Here is our target, an mRNA interferase from Gammaproteobacteria: MAYKRGGIYLANFNPSKGTEAGKIRPCVVMQSDLLNEAGHPSTTVLPLTTQLIDDAAPLRYRINSRDNLKTDSDIMLDQTRTIDNQRIKGNILTSLSNAEIIEVEMLWQTVLGFD

And here is the starting design, a minibinder of 72 residues: SEAERLIDEARIAALKSFAENGVSKSGLKEFGRFVRRVAEKAGDPELYEQSVLYFFFEVNDNFGDVSLSDIQ

Computed backbone of the complex, before any changes:
């Protein structure tokens, strides 16, 4: 199955250590659709949390509830994970718009030091 | 769908009850049983799984660690 860049899915992040995000939680796929469409067996993602922190850019990007994302959430830009596709559960919850993807990319680049 | 609406209403009610009264194993189990019944009637096993996992996420994120088996 091909996951879509900007798609938000539930995934299992256990086990985790220290400040790493754990548990089952939504995540946004940031991996290129080139790799996704080629059937790459792992996916690079950013997890979401409902423990919101206002004005926390570039560490957080707010997504309001919509579709099957039931609760306002923050994308955690400092918690990048590459996970085996078997960890991704169920159907897509929602998708980022193109404008939202651009904003997430800009924040993520800052966190990763590409600016 | 009607099944999704019923599950959403149950989820909101359970989370509100947990916020007011604390998390209980009986409350977790009652939600899981309800969602299973609704999903079975709808013939949609993926609805059951996704609803339980999402509820699990919300409970753990807001109220502390619970076991997935307490819901299932």

The site combines strands and loops of the target. The strands supply L10, I24, R25, P26, L48, T49 and L93, while the loops supply T50, Q51, N68 to T71 and K89 to N91. The binder meets this surface mainly with its third helix, and D8 and R11 in its first helix reach the target's K70. Every structure and outcome here is computed, and none of these binders has been made or tested. Each candidate carries one mutation in the binder and is compared with the incumbent, the leading design at that point.

We begin with F57W, which is a far poorer predicted binder than the starting design. F57, in the third helix, rests against the target's I24, R25, P26 and T50. Tryptophan keeps all of these neighbors and adds T49, so lost contacts cannot explain the drop. Perhaps the larger ring fits the space badly. We keep phenylalanine.

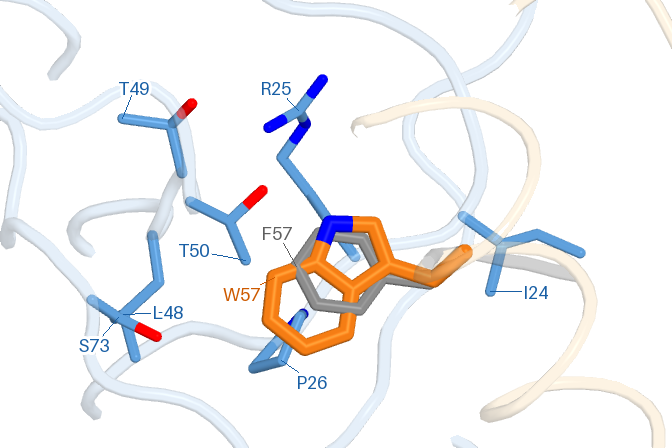
F57W near the target's I24, R25, P26, T49 and T50, with the old side chain gray, the new one orange and target residues blue. Dashes in these pictures mark polar contacts in a single prediction; some don't hold up in repeat predictions, and the text doesn't count them.

Next comes E46L, and by the model it is about as likely to bind as the incumbent. Glutamate at this third-helix position forms a hydrogen bond with the target's N91. Leucine has no polar group to offer and only grazes that residue. The bond seems to be worth little, and the incumbent stays.

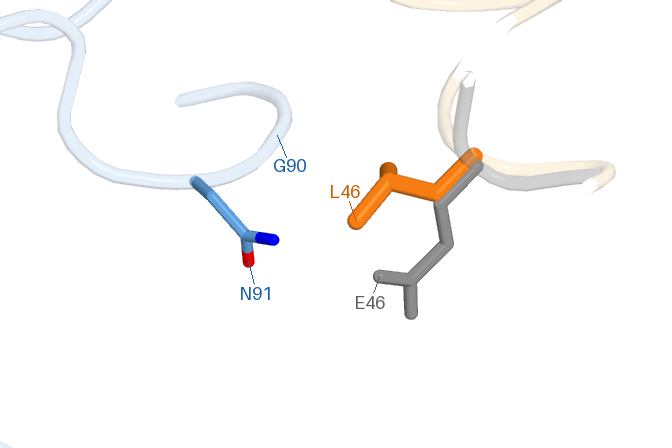
E46L beside the target's G90 and N91.

With D65N, predicted binding is essentially unchanged. D65 sits in a binder loop and forms a salt bridge with the target's K23. Asparagine has a similar shape without the charge, and it hardly meets the lysine. Salt bridges exposed to water often contribute little, which may be the case here. The mutation is not kept.

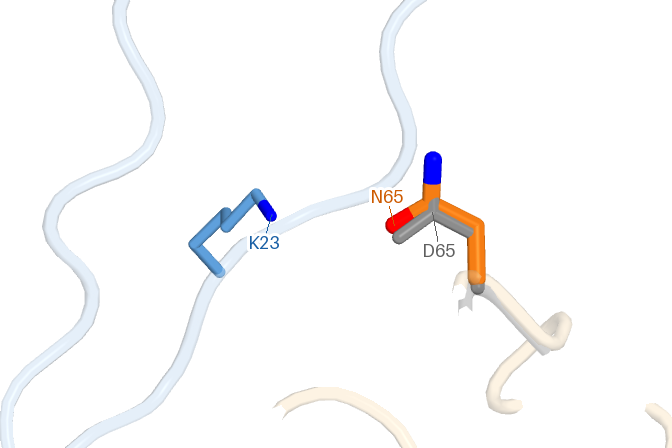
D65N and the target's K23.

Y54E gives us a much poorer predicted binder. From the third helix, Y54 lies against the target's L10, L69, K70 and L93 and makes a hydrogen bond to the backbone of K70. With glutamate, the model cannot place the binder reliably. We can infer that a short, charged side chain is no substitute for a ring among those leucines.

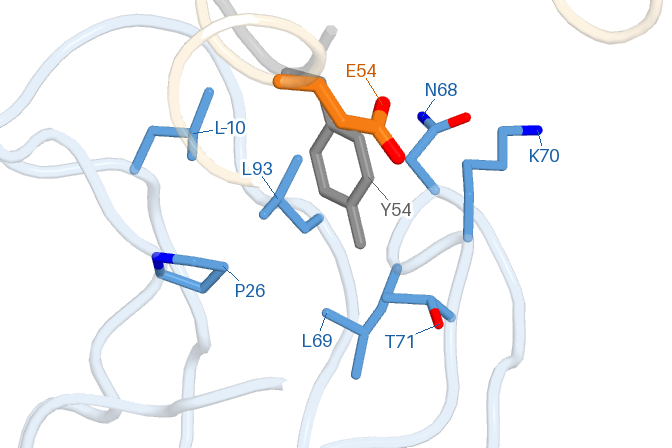
Y54E among the target's L10, L69, K70 and L93.

Now take Q50K, which is less likely to bind, by the model. The binder's Q50, one helical turn before Y54, hydrogen bonds to the backbone of the target's N91 and touches L93. Lysine loses both and just brushes L10, while Y54 loses contact with the target's L69 and L93. The cost apparently spreads to the neighboring tyrosine, and glutamine stays.

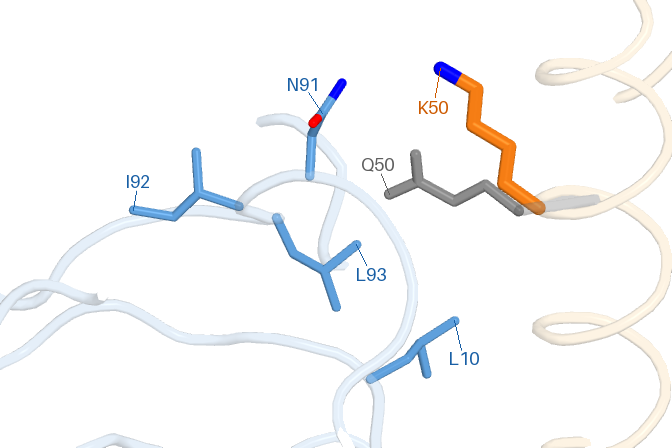
Q50K near the target's L10, N91 and L93.

The N62Q candidate is neither a better nor a poorer predicted binder. N62, late in the third helix, forms hydrogen bonds with the target's T50 and Q51. Glutamine, one carbon longer, makes only faint contact with them and with T71, and the binder's Q50 slips off the target's L93. These bonds look dispensable, but with no gain we keep the incumbent.

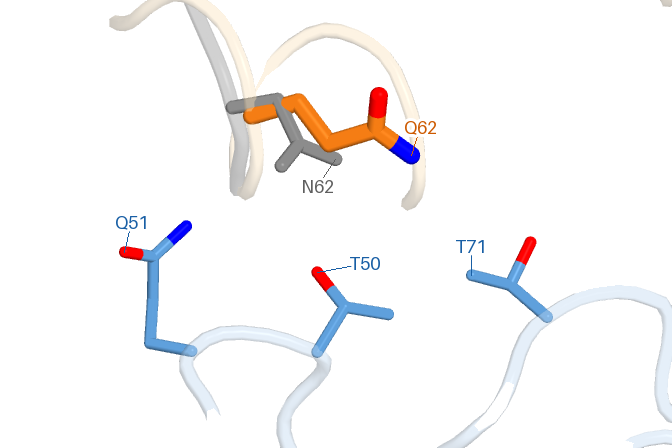
N62Q beside the target's T50, Q51 and T71.

Y54S makes the design far less likely to bind, by the model, and no dependable complex emerges. Serine shares tyrosine's hydroxyl group but holds it close to the helix. It is presumably too short either to cover the target's leucines or to reach the backbone of K70.

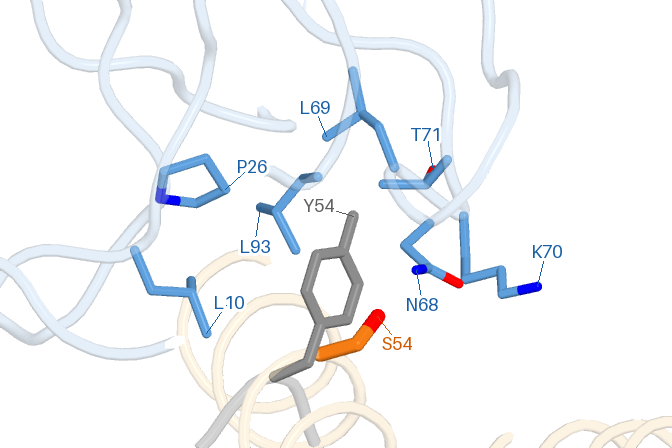
Y54S with the target's L10, L69, K70 and L93.

Let us turn to F56Q, where the predicted binding stays about level. F56, in the third helix, leans on the target's I24, and glutamine does the same. This modest contact does not appear to need an aromatic ring, even though the position is right next to F57. The incumbent is unchanged.

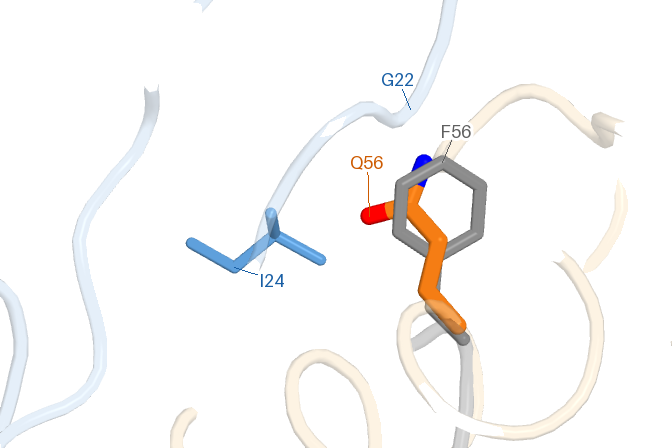
F56Q next to the target's G22 and I24.

Y54Q is a far poorer predicted binder, with no trustworthy placement on the target. Glutamine is neutral, longer than serine and able to form hydrogen bonds, so the charge of glutamate was probably not the whole problem. All these replacements lack the broad ring that tyrosine lays against the target's L10, L69 and L93.

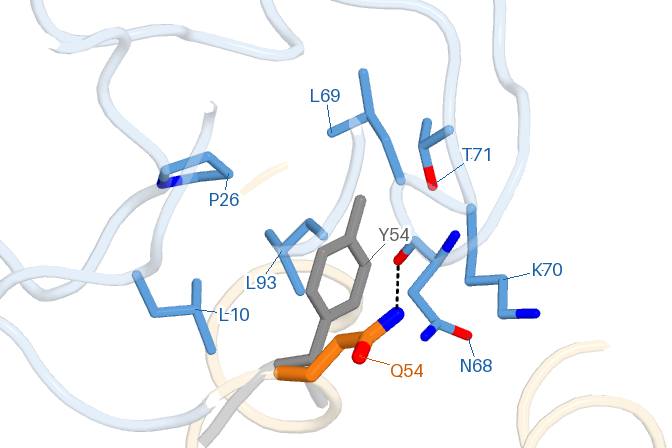
Y54Q amid the target's L10, L69, K70 and L93.

Then we have E58L, a better predicted binder. E58, in the third helix, forms a hydrogen bond with the target's T71, whereas leucine only skims T50 and T71. Elsewhere, the binder's Q50 loses the target's L93, Y54 loses L69, and R11 comes close to the like charge of the target's K70. These contacts do not explain the gain. Burying a carboxylate may have cost more than its bond repaid, or leucine may steady the helix, but both are guesses. E58L becomes the incumbent.

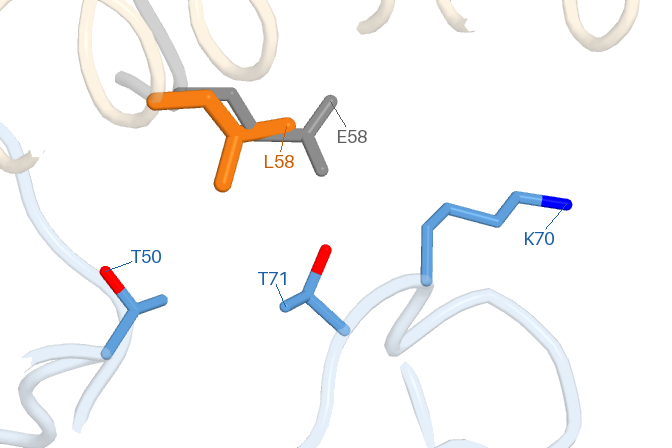
E58L near the target's T50, K70 and T71.

On that background, Q50Y is more likely to bind, by the model. In the incumbent, the binder's Q50 touches the target's L10 and G90 and hydrogen bonds to the backbone of N91. Tyrosine bonds to the backbone of N68 instead and settles against N68 and L93. Its neighbor Y54 gives up the target's L93, but regains L69 and adds a hydrogen bond to the backbone of T71.

A long ring with a polar tip plausibly suits this spot because it can cover a leucine and still reach a loop's backbone. We carry Q50Y forward together with E58L.

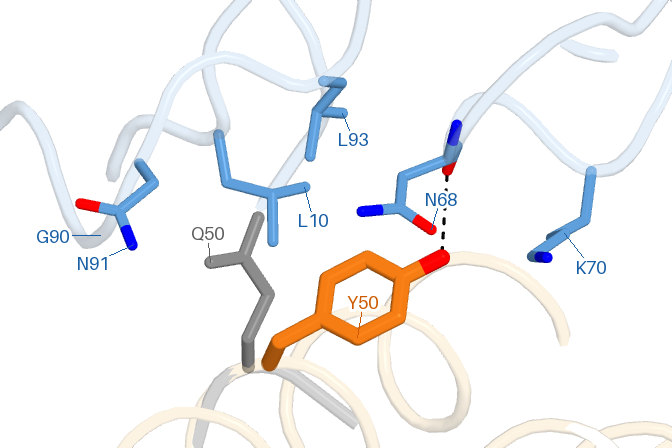
Q50Y among the target's L10, N68, G90, N91 and L93.

Against this new incumbent, Y50L is a much poorer predicted binder. Leucine contacts the target's K89 and G90, leaving behind the tyrosine's contacts with N68 and L93. The binder's E46 also loses its bond to N91, and Y54 loses both L69 and its bond to the T71 backbone. Being hydrophobic does not seem to be enough at this position.

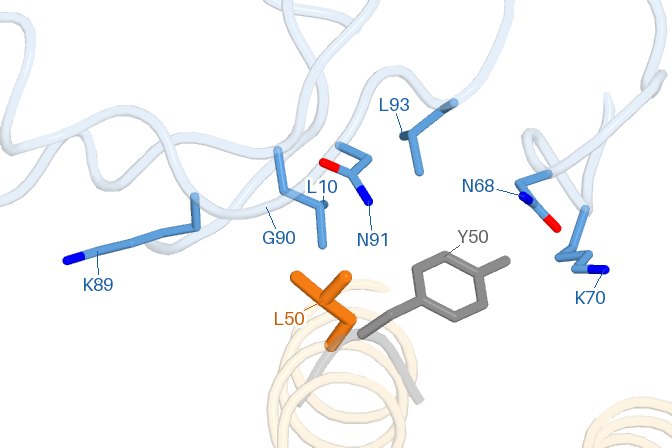
Y50L with the target's N68, K89, G90 and L93.

By the model, F57L is far less likely to bind, and its position on the target becomes uncertain. Leucine is nonpolar too, but it is smaller and branched, without the flat face that phenylalanine presents to the target's I24, R25, P26 and T50. Together with the tryptophan result, this suggests a close requirement for size and shape.

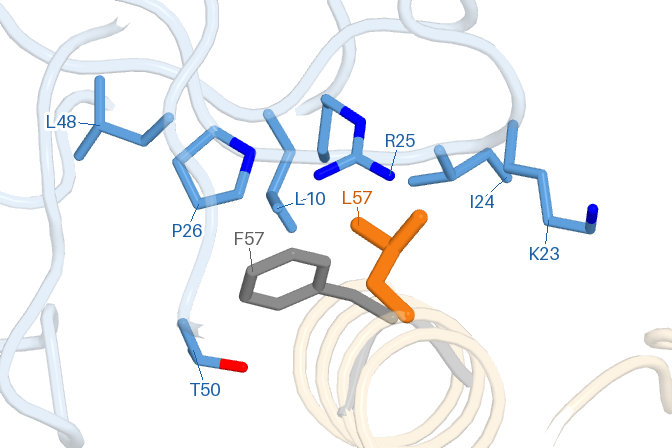
F57L, laid onto the earlier design's pose, near the target's I24, R25, P26 and T50.

E46K leaves us with an about equally good predicted binder. The charge is reversed, and the hydrogen bond to the target's N91 fades to a glancing contact. Acidic, nonpolar and basic side chains have now given similar results here, so the position looks permissive. E46 stays.

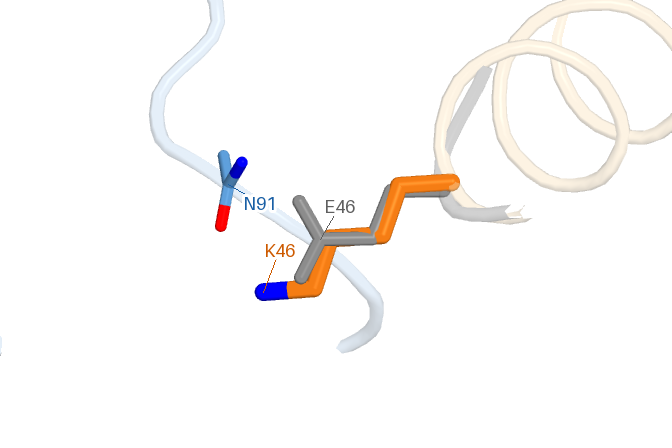
E46K and the target's N91.

For F57P, the outcome is a far poorer predicted binder, and the model finds no convincing arrangement of the two proteins. Proline takes away the aromatic surface that faced the target's I24 to P26 and T50. It also lacks the backbone NH that a helix uses for hydrogen bonding, so it may distort the third helix as well.

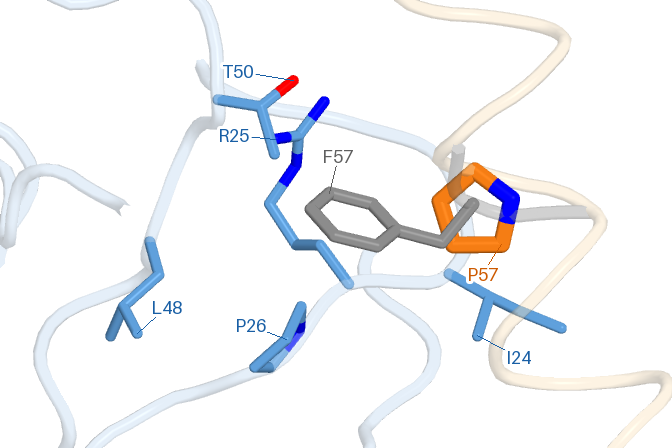
F57P, overlaid on the earlier design's pose, with the target's I24, R25, P26 and T50.

Our next candidate, D61L, is much less likely to bind, by the model. D61, in the third helix, forms a salt bridge with the target's R25 and hydrogen bonds with T49 and T50, including the backbone of T50. Its own backbone bonds to the target's Q51. With leucine, no reliable complex is predicted. The likely reason is that a compact carboxylate satisfies this cluster of polar groups, which a hydrocarbon side chain cannot do.

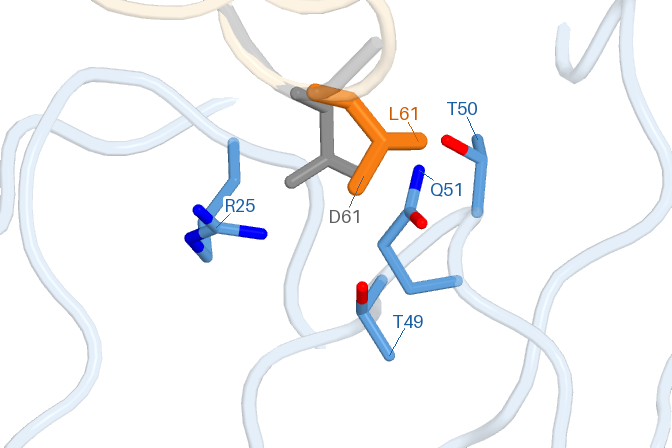
D61L, placed on the earlier design's pose, by the target's R25, T49, T50 and Q51.

F57D also comes out as a far poorer predicted binder, with no well-defined placement. You might imagine aspartate pairing with the target's R25, but nothing in the prediction supports that. A small, charged group probably leaves the space by the target's I24 and P26 unfilled, and it is costly to remove from water.

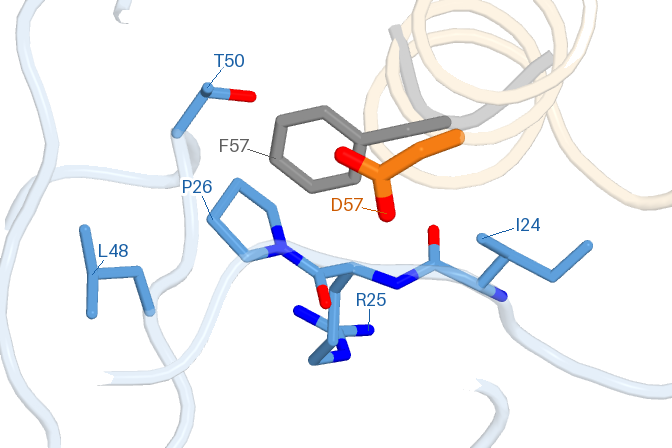
F57D near the target's I24, R25, P26 and L48.

With Y50V, the design is far less likely to bind, by the model. Valine makes only marginal contact with the target's L10 and G90. The tyrosine's bond to the N68 backbone and its contacts with N68 and L93 are gone, and the binder's Y54 again loses L69. Like leucine, valine appears to lack the reach and the polar tip that serve well here.

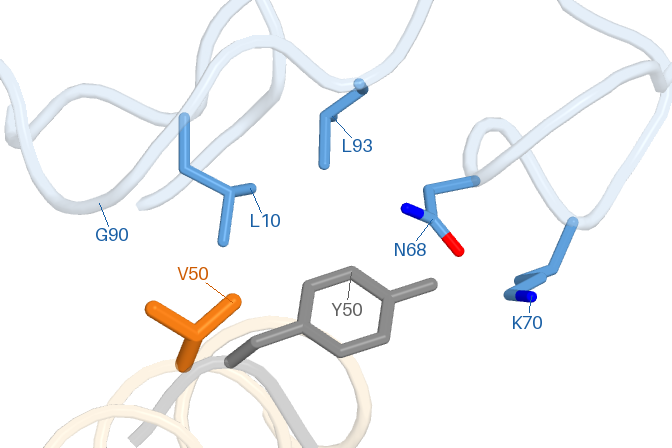
Y50V with the target's L10, N68, G90 and L93.

Y54L is a much poorer predicted binder, and the model cannot settle on a complex. In the incumbent, Y54 lies against the target's L10, L69 and K70 and hydrogen bonds to the backbone of K70 and T71. Leucine could match the nonpolar neighbors, but its side chain cannot make those bonds. As polar replacements fare badly too, the site seems to want tyrosine's combination of ring and hydroxyl.

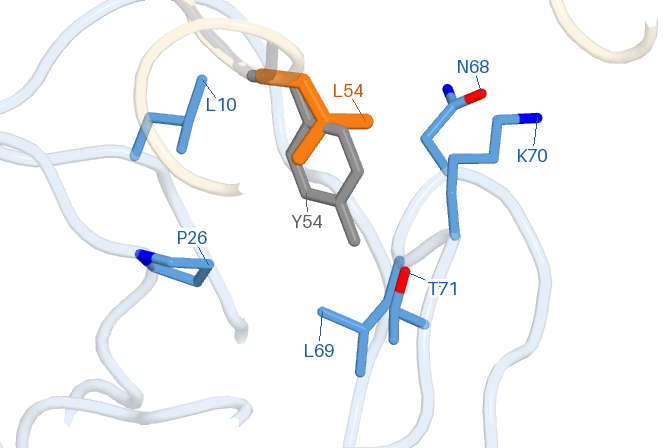
Y54L among the target's L10, L69, K70 and T71.

That leaves the design carrying E58L and Q50Y as the best overall. It is a far better predicted binder than the starting design, and its interface is modelled with confidence. Here is its sequence: SEAERLIDEARIAALKSFAENGVSKSGLKEFGRFVRRVAEKAGDPELYEYSVLYFFFLVNDNFGDVSLSDIQ

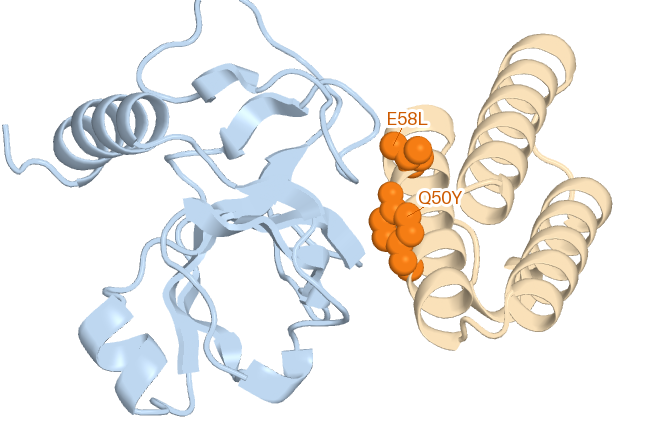
The whole final complex, with the target pale blue, the binder pale orange and the changed side chains, Y50 and L58, as orange spheres.

So what does this target want from a binder? The predictions favor a helix that presents three aromatic side chains and an aspartate along one face. Tyrosine at binder position 50 spans the target's L93 and the backbone of N68. Tyrosine at 54 covers the target's L10 and L69 while bonding to the backbone of K70 and T71. Phenylalanine at 57 fits against the target's I24, R25, P26 and T50, and aspartate at 61 engages R25, T49 and T50.

Leucine is preferred to glutamate at binder position 58, for reasons that remain unclear. Positions 46, 56, 62 and 65 tolerate the changes tried, so a hydrogen bond or salt bridge in a model is not necessarily an important one. The binder's D8, R11 and L53 also contact the target but are untested. The predictions argue against lysine or short aliphatic residues at 50, nonaromatic residues at 54, either a bulkier ring or a smaller side chain at 57, and a nonpolar replacement for the aspartate at 61.